The target was a Crp/Fnr family transcriptional regulator from a Bacillota bacterium.

Target sequence: MKTVLDHLALKTIPLFSGLEEEELKKIAMLFSVRIYQRDAAIVSYGDPANEFFLIKHGVVRVYRLNESGEQVVLAILGGGDFFGEMGLFTDSLRTAWVDAMTAINLYVMQKADFRALLMSFPELCWKMLGILSQRLIKSDEQLENLACLNVEERLQKALGMLAQEFGYSEGVCRVIPLKISHRLLGEMTGTSRESVTRALGRLEKKGWLTRGNDKMILRGPSS

Starting minibinder: PRRLRSDGRPADVQAALLIVFRFLQQGKSRPSLVRAIEAVIEDVPPDDPETRRTLEAIADAVASR

The predicted pose of the binder on its target:
């Protein structure tokens, strides 16, 4: 039994912003609600692409496997984001895996309805191009970092970003008051846990960082 | 490699940190980031108040930026 989607919920979704209430009502009838538990698989690479997904609530991870079978995270998406569109445009199979990182409420639309929707509302095509273009720009920046920065430099950049968000100053140092696992740092920088461990050791020897109980102290260059 | 999940409390904090990092990298809005961390908090068992306090502190820090 499908749950009827409240069209007012679509007003806060960037893709549908600016549409009239009657248009939102028509669009809402094309969606069904689907719920996933944390860790559930939502989309598998290589499966037929028959559905378009819009996240109402929760967080998903989009990833592929490299030639060594290791996960490469392409994006993390939250409420208001969409996914599953690429195979629909190219008439191809799913291009990535998508897993739930939290409990997920999804709005789901079938391929035929998605195509009809875009033909009926060309402004949605324009908005989708904008959103996908921004995703591409960010992906290109990630590729540039991997091509141009070594592991040590990527760690410094990642830790610097976290310090800016959570850190506080203590004298000339910045302190991140959280324990950050080497596995997480590997995922953030696109490298192995072992490489992170070695690079962190080098940064400590240089005096760039110090690790304490449940915190990291970034000294940085003595500039 | 698998999702950021472990047998306990560190996995939820690490998931939140990854979300913050990737959302900022992806140019997501601060309200979207806060909502994502709140979704992680909702999955934390009620018998782990230390993890909940840490996640709430993360959300507060992001919201105040």
């Amino acid at each position: 039994m499908k749950t009827v989607l409240d069209h007012l919920a679509l007003k806060t979704i960037p893709l549908f912003s600016g549409l009239e209430e009657e248009e939102l009502k028509k669009i809402a009838m094309l969606f069904s609600v689907r719920i996933y538990q944390r860790d559930a698989a939502i989309v598998s690479y290589g499966d037929p692409a028959n559905e378009f997904f819009l996240i109402k609530h929760g967080v998903v991870r989009v990833y592929r496997l490299n030639e060594s079978g290791e996960q490469v995270v392409l994006a993390i998406l939250g409420g208001g984001d969409f996914f599953g569109e690429m195979g629909l445009f190219t008439d191809s199979l799913r291009t990535a895996w998508v897993d739930a990182m939290t409990a997920i409420n999804l709005y789901v639309m079938q391929k035929a309805d998605f195509r009809a929707l875009l033909m009926s509302f060309p402004e949605l095509c324009w908005k989708m191009l904008g959103i996908l273009s921004q995703r591409l720009i960010k992906s290109d920046e990630q590729l540039e970092n991997l091509a141009c920065l070594n592991v040590e430099e990527r760690l410094q950049k990642a830790l610097g970003m976290l310090a800016q968000e959570f850190g506080y100053s203590e004298g000339v140092c910045r302190v991140i008051p959280l324990k950050i696992s080497h596995r997480l740092l590997g995922e953030m920088t696109g490298t192995s846990r072992e490489s992170v461990t070695r690079a962190l050791g080098r940064l400590e020897k240089k005096g760039w960082l110090t690790r304490g109980n449940d915190k990291m102290i970034l000294r940085g260059p003595s500039s | 490699p698998r999702r950021l999940r472990s047998d306990g409390r560190p996995a939820d904090v690490q998931a939140a940190l990854l979300i913050v990092f990737r959302f900022l990298q992806q140019g997501k809005s601060r309200p979207s980031l806060v909502r994502a961390i709140e979704a992680v908090i909702e999955d934390v068992p009620p018998d782990d108040p230390e993890t909940r306090r840490t996640l709430e502190a993360i959300a507060d820090a992001v919201a105040s930026r």

Every structure and change in binding we will see was predicted, not measured.

## Candidate 1

We begin with two binder substitutions, Gln25 to Tyr and Gly27 to Gln. Gln25 had hydrogen-bonded to the target's Gln142, while Gly27, in a loop, grazed its Lys138. The candidate ranked far worse than the start, which remained the current lead. No reliable bound structure emerged, so the cause stayed open.

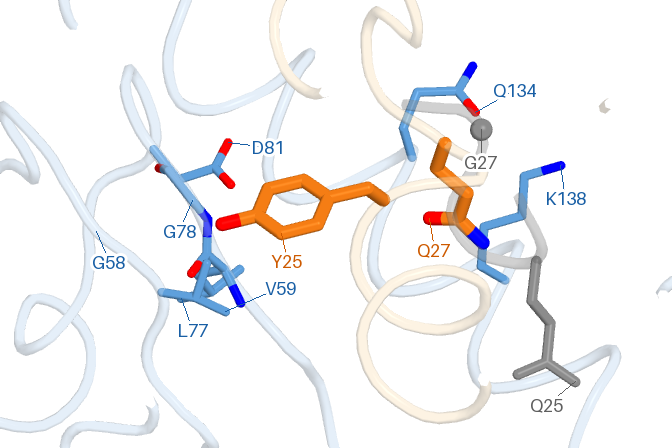
Gln25 to Tyr and Gly27 to Gln on the starting pose near target Asp81 and Lys138, with old side chains gray, new ones orange and target residues blue. Here and below, any dashes link polar atoms that lie close in one sampled model; a bond that most other predictions lack is treated as absent in the text.

## Candidate 2

Next came Phe21 to Tyr, Phe23 to Trp and Glu42 to Tyr. On the binder's first helix, Phe21 had nestled against target Ala158, Met161 and Met188, and Phe23 against Ile76 and Leu77. Glu42, on the second, hydrogen-bonded to target His57. The set was predicted to impair binding severely. The binder could not be placed with confidence, and no single substitution could be blamed.

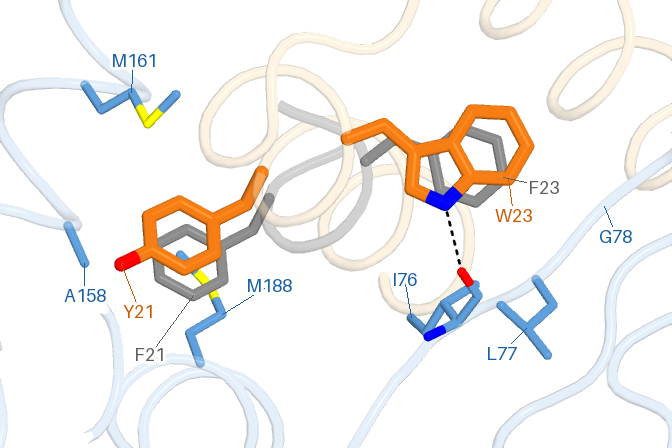
Phe21 to Tyr and Phe23 to Trp, with target Ile76, Leu77, Met161 and Met188.

## Candidate 3

Phe21 to Tyr appeared again at that methionine-lined patch, now with Leu4 to Tyr and Ser6 to Pro, where the binder's opening loop had made no lasting contact. This ranked better and became the current lead. Tyr21 kept the packing and added a hydrogen bond to the backbone of target Met188. That bond may have helped, though the loop changes, still without stable contacts, could also have contributed.

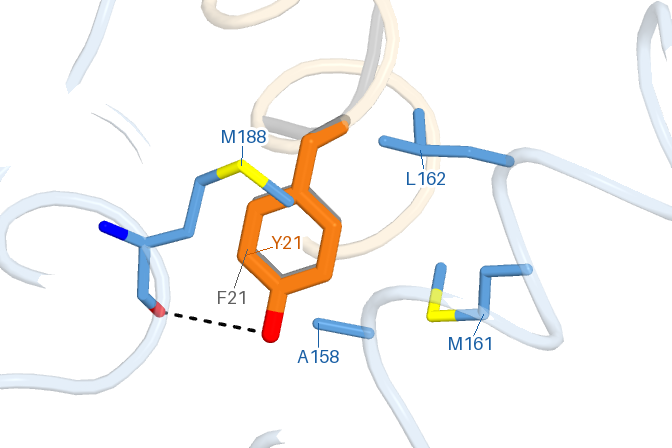
Phe21 to Tyr, among target Ala158, Met161 and Met188.

## Candidate 4

Arg2 to Phe and Asp7 to Tyr altered loop residues with no regular partner, while Val20 to Phe replaced a first-helix contact with target Phe166. The modelled interaction got much weaker, and the lead stood. Crowding at position 20 was plausible, but there was no trustworthy structure to check.

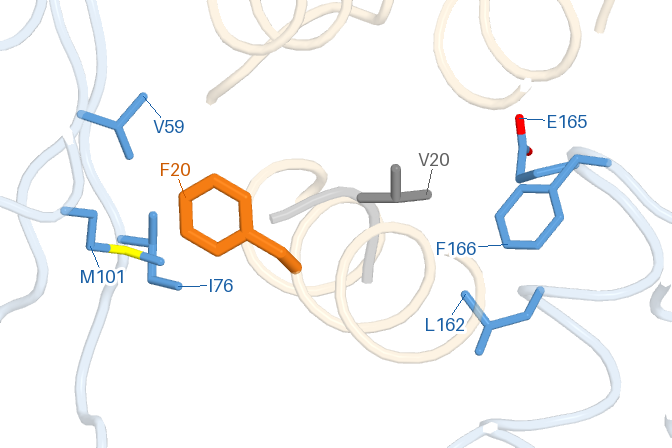
Val20 to Phe on the lead's pose, near target Leu162, Glu165 and Phe166.

## Candidate 5

Here the first helix took Gln14 to Ser, Leu17 to Trp and Leu18 to Val. All three old residues had touched target Leu184. Gln14 also hydrogen-bonded to the target's Lys179 and Ser181, Leu17 met its Phe166 and Leu178, and Leu18 its Ile76. The result ranked far worse, with no dependable binding arrangement. Shortening two side chains while enlarging another may have spoiled a close fit.

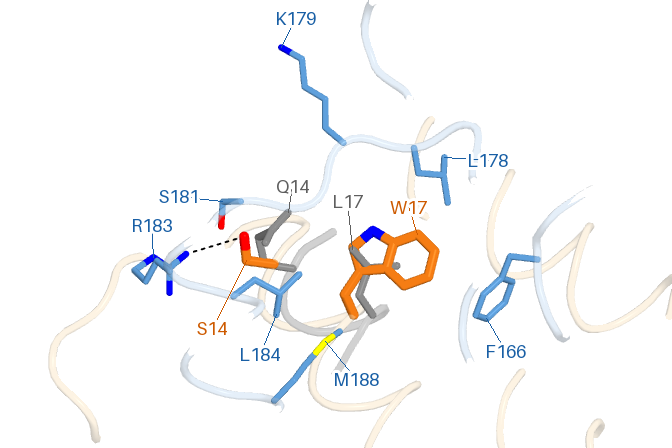
Leu17 to Trp and Gln14 to Ser, with target Phe166, Ser181 and Leu184.

## Candidate 6

This candidate changed each helix: Val20 to Phe, Val40 to Gln and Val62 to Asn. The valines had touched target Phe166, Thr102 and, faintly, Glu165, respectively. Predicted binding fell sharply. Phe20 reached target Leu162, Glu165 and Phe166, Gln40 stayed on Thr102, and Asn62 found no lasting partner. Notice that broader contact did not guarantee a better rank. Both candidates carrying Phe20 fared badly, suggesting too much bulk, although it was never tried alone.

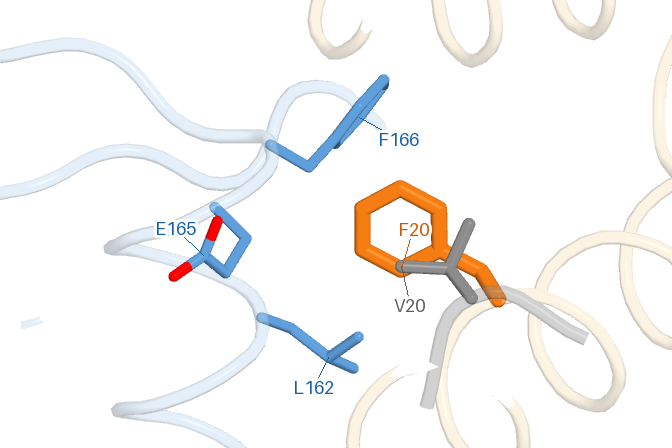
Val20 to Phe, beside target Leu162, Glu165 and Phe166.

## Candidate 7

Now consider Tyr21 to Phe with Ile58 to Met. Tyr21 had packed in the methionine patch and bonded to target Met188, while Ile58, on the third helix, lay against target Leu178. The pair was predicted to improve binding and was carried forward. Phe21 kept the packing without the hydrogen bond, so that bond appeared dispensable. Met58 touched target Phe166 as well as Leu178, and its flexible chain may have fitted this greasy surface better.

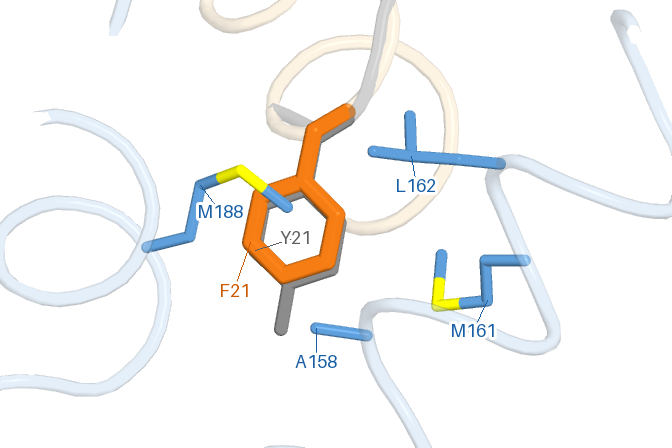
Tyr21 to Phe, among target Ala158, Met161 and Met188.

## Candidate 8

Phe21 to Arg replaced that same packed ring, and Ala39 to Ser changed a second-helix contact with target Thr102. This ranked far worse than the current lead. Ser39 kept its partner, while Arg21 held the target methionines but lost Ala158. Putting a charge into a nonpolar patch was the likeliest cost.

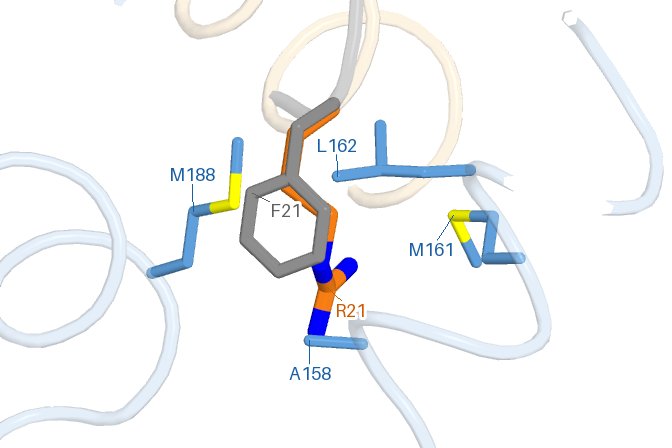
Phe21 to Arg, with target Ala158, Met161 and Met188.

## Candidate 9

Then came Ile19 to Phe and Val62 to Tyr. Ile19, on the first helix, had rested on target Val59, Ile76 and Met101, and Val62 on target Phe166. The modelled interaction weakened greatly, and the binder's placement was uncertain. Either ring might have been too large for its site.

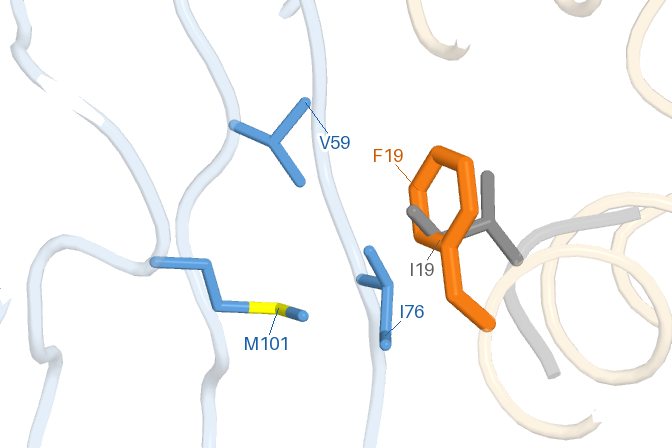
Ile19 to Phe, near target Val59, Ile76 and Met101.

## Candidate 10

The substitutions were Asp12 to Leu, Phe23 to Trp and Arg65 to Glu. Asp12, on the first helix, had formed a salt bridge with target Arg38, and Phe23 covered target Ile76 and Leu77. The terminal Arg65 hydrogen-bonded to the target backbone around Glu165. The candidate ranked worse and was dropped. Trp23 added a bond to the backbone of target Ile76, but Leu12 merely leaned on Arg38 and Glu65 disengaged. The lost polar contacts probably outweighed the gain.

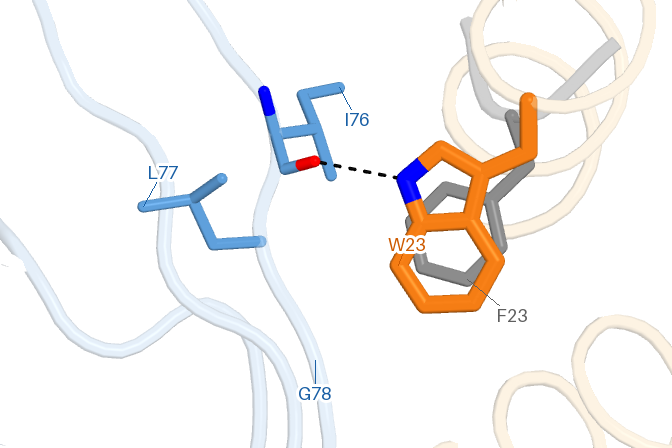
Phe23 to Trp, with target Ile76, Leu77 and Gly78.

## Candidate 11

Arg5 to His came with Phe21 to Ala. The loop's Arg5 had paired with target Asp39, and Phe21 occupied the methionine patch. Binding was predicted to suffer badly, and no convincing complex formed. Removing the ring presumably left that patch uncovered, though losing the salt bridge may also have mattered.

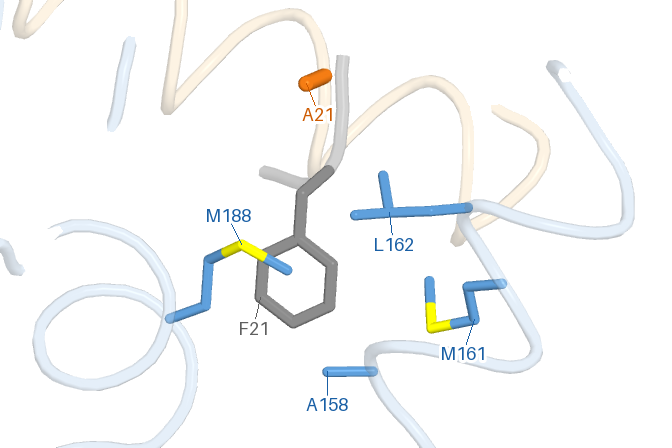
Phe21 to Ala on the lead's pose, near target Ala158, Met161 and Met188.

## Candidate 12

We return to the first helix for Gln14 to Asn, Leu17 to Tyr and Gln25 to Thr. Gln14 had bonded to target Lys179 and Ser181, and Gln25 to Gln142, while Leu17 sat against target Leu162, Phe166 and Leu184. The combination ranked far worse. All three new residues found packing partners, but the glutamines' hydrogen bonds vanished, probably because the shorter side chains could not reach.

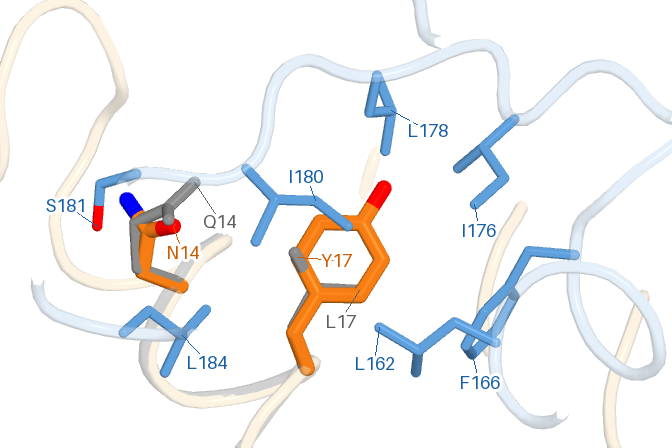
Leu17 to Tyr and Gln14 to Asn, with target Phe166, Ser181 and Leu184.

## Candidate 13

This one combined Tyr4 to Leu, Arg5 to Asp and Val20 to Thr. Tyr4 had lacked a stable partner, Arg5 paired with target Asp39, and Val20 touched target Phe166. The modelled interaction got stronger, making this the current lead. Thr20, similar in size to valine, met target Glu165 as well as Phe166. Leu4 stayed free, Asp5 brushed target Ser181, and the binder's Asp7 gained a salt bridge to target Arg193. Either a resettled loop or the threonine could have been responsible.

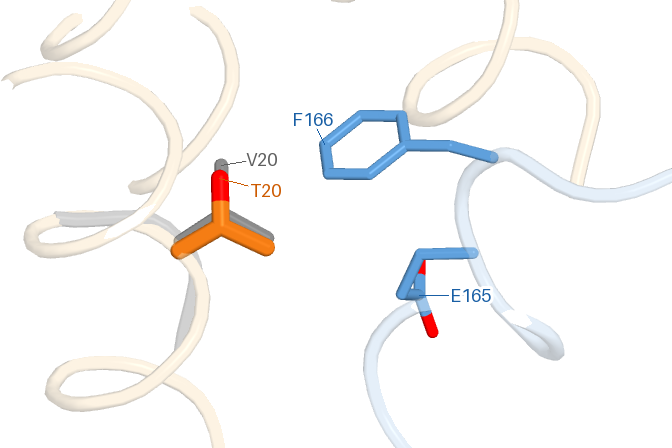
Val20 to Thr, beside target Glu165 and Phe166.

## Candidate 14

Next were Gln14 to Asp, Phe23 to Tyr and Ala39 to Asp. On the target, Gln14 had held Lys179 and Ser181, Phe23 touched Ile76 and Leu77, and Ala39 touched Thr102. Together they were predicted to impair binding. Asp14 formed a salt bridge with target Arg183, Tyr23 bonded to its Gly78 backbone, and the binder's Asp39 to its His57 and Gly58. These apparently did not repay the loss of Gln14's hydrogen bonds and binder Asp7's salt bridge.

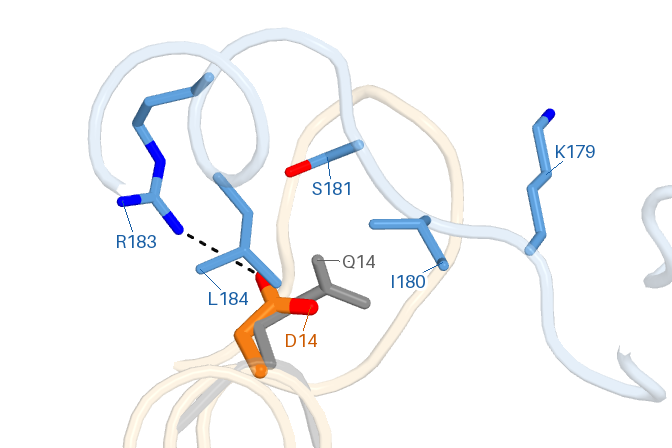
Gln14 to Asp, with target Lys179, Ser181 and Arg183.

## Candidate 15

Phe21 to Ile was paired with Arg65 to Leu. Phe21 had sat in its usual patch, while Arg65 only skimmed target Gln164 and Glu165. The candidate ranked far worse and gave no reliable pose. A branched aliphatic side chain may have been a poor substitute for a broad ring.

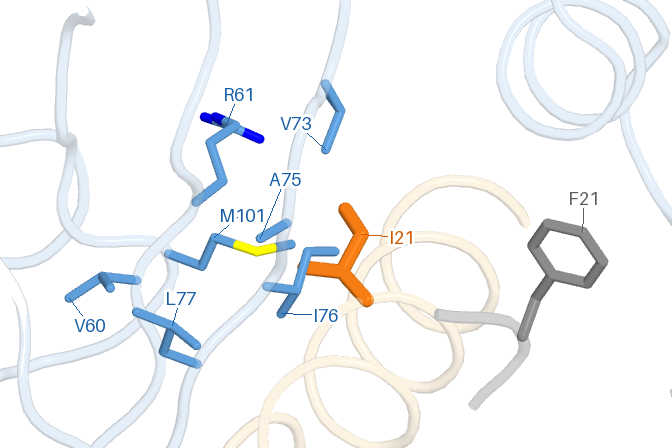
Phe21 to Ile on the lead's pose, with target Val73, Ile76 and Met101.

## What the predictions favored

Candidate 13 was the best overall and ranked far better than the start. Its net substitutions were Arg5 to Asp, Ser6 to Pro, Val20 to Thr and Ile58 to Met, and its interface was predicted with confidence.

Final sequence: PRRLDPDGRPADVQAALLITFRFLQQGKSRPSLVRAIEAVIEDVPPDDPETRRTLEAMADAVASR

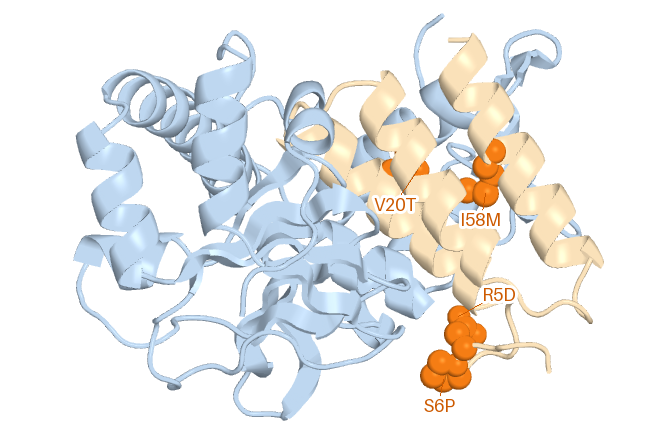
The final complex, target pale blue and binder pale orange, with side chains differing from the start as orange spheres.

Because substitutions always came in groups, the lessons for single positions are inferences. The binder's first helix carried most of the interface. The predictions favored an aromatic ring at 21, Phe or possibly Tyr, against the target's methionines. Around it they favored aliphatic residues at 17 to 19, a small side chain at 20 and Phe at 23, with Met58 reaching from the third helix to target Phe166 and Leu178. For polar contacts, they favored glutamines long enough to hydrogen-bond at 14 and 25, and aspartates at 7 and 12 facing target arginines.

They disfavored candidates with a charged, tiny or branched residue at 21, bulky rings at 17, 19 or 20, or new contacts gained at the expense of the glutamines' hydrogen bonds.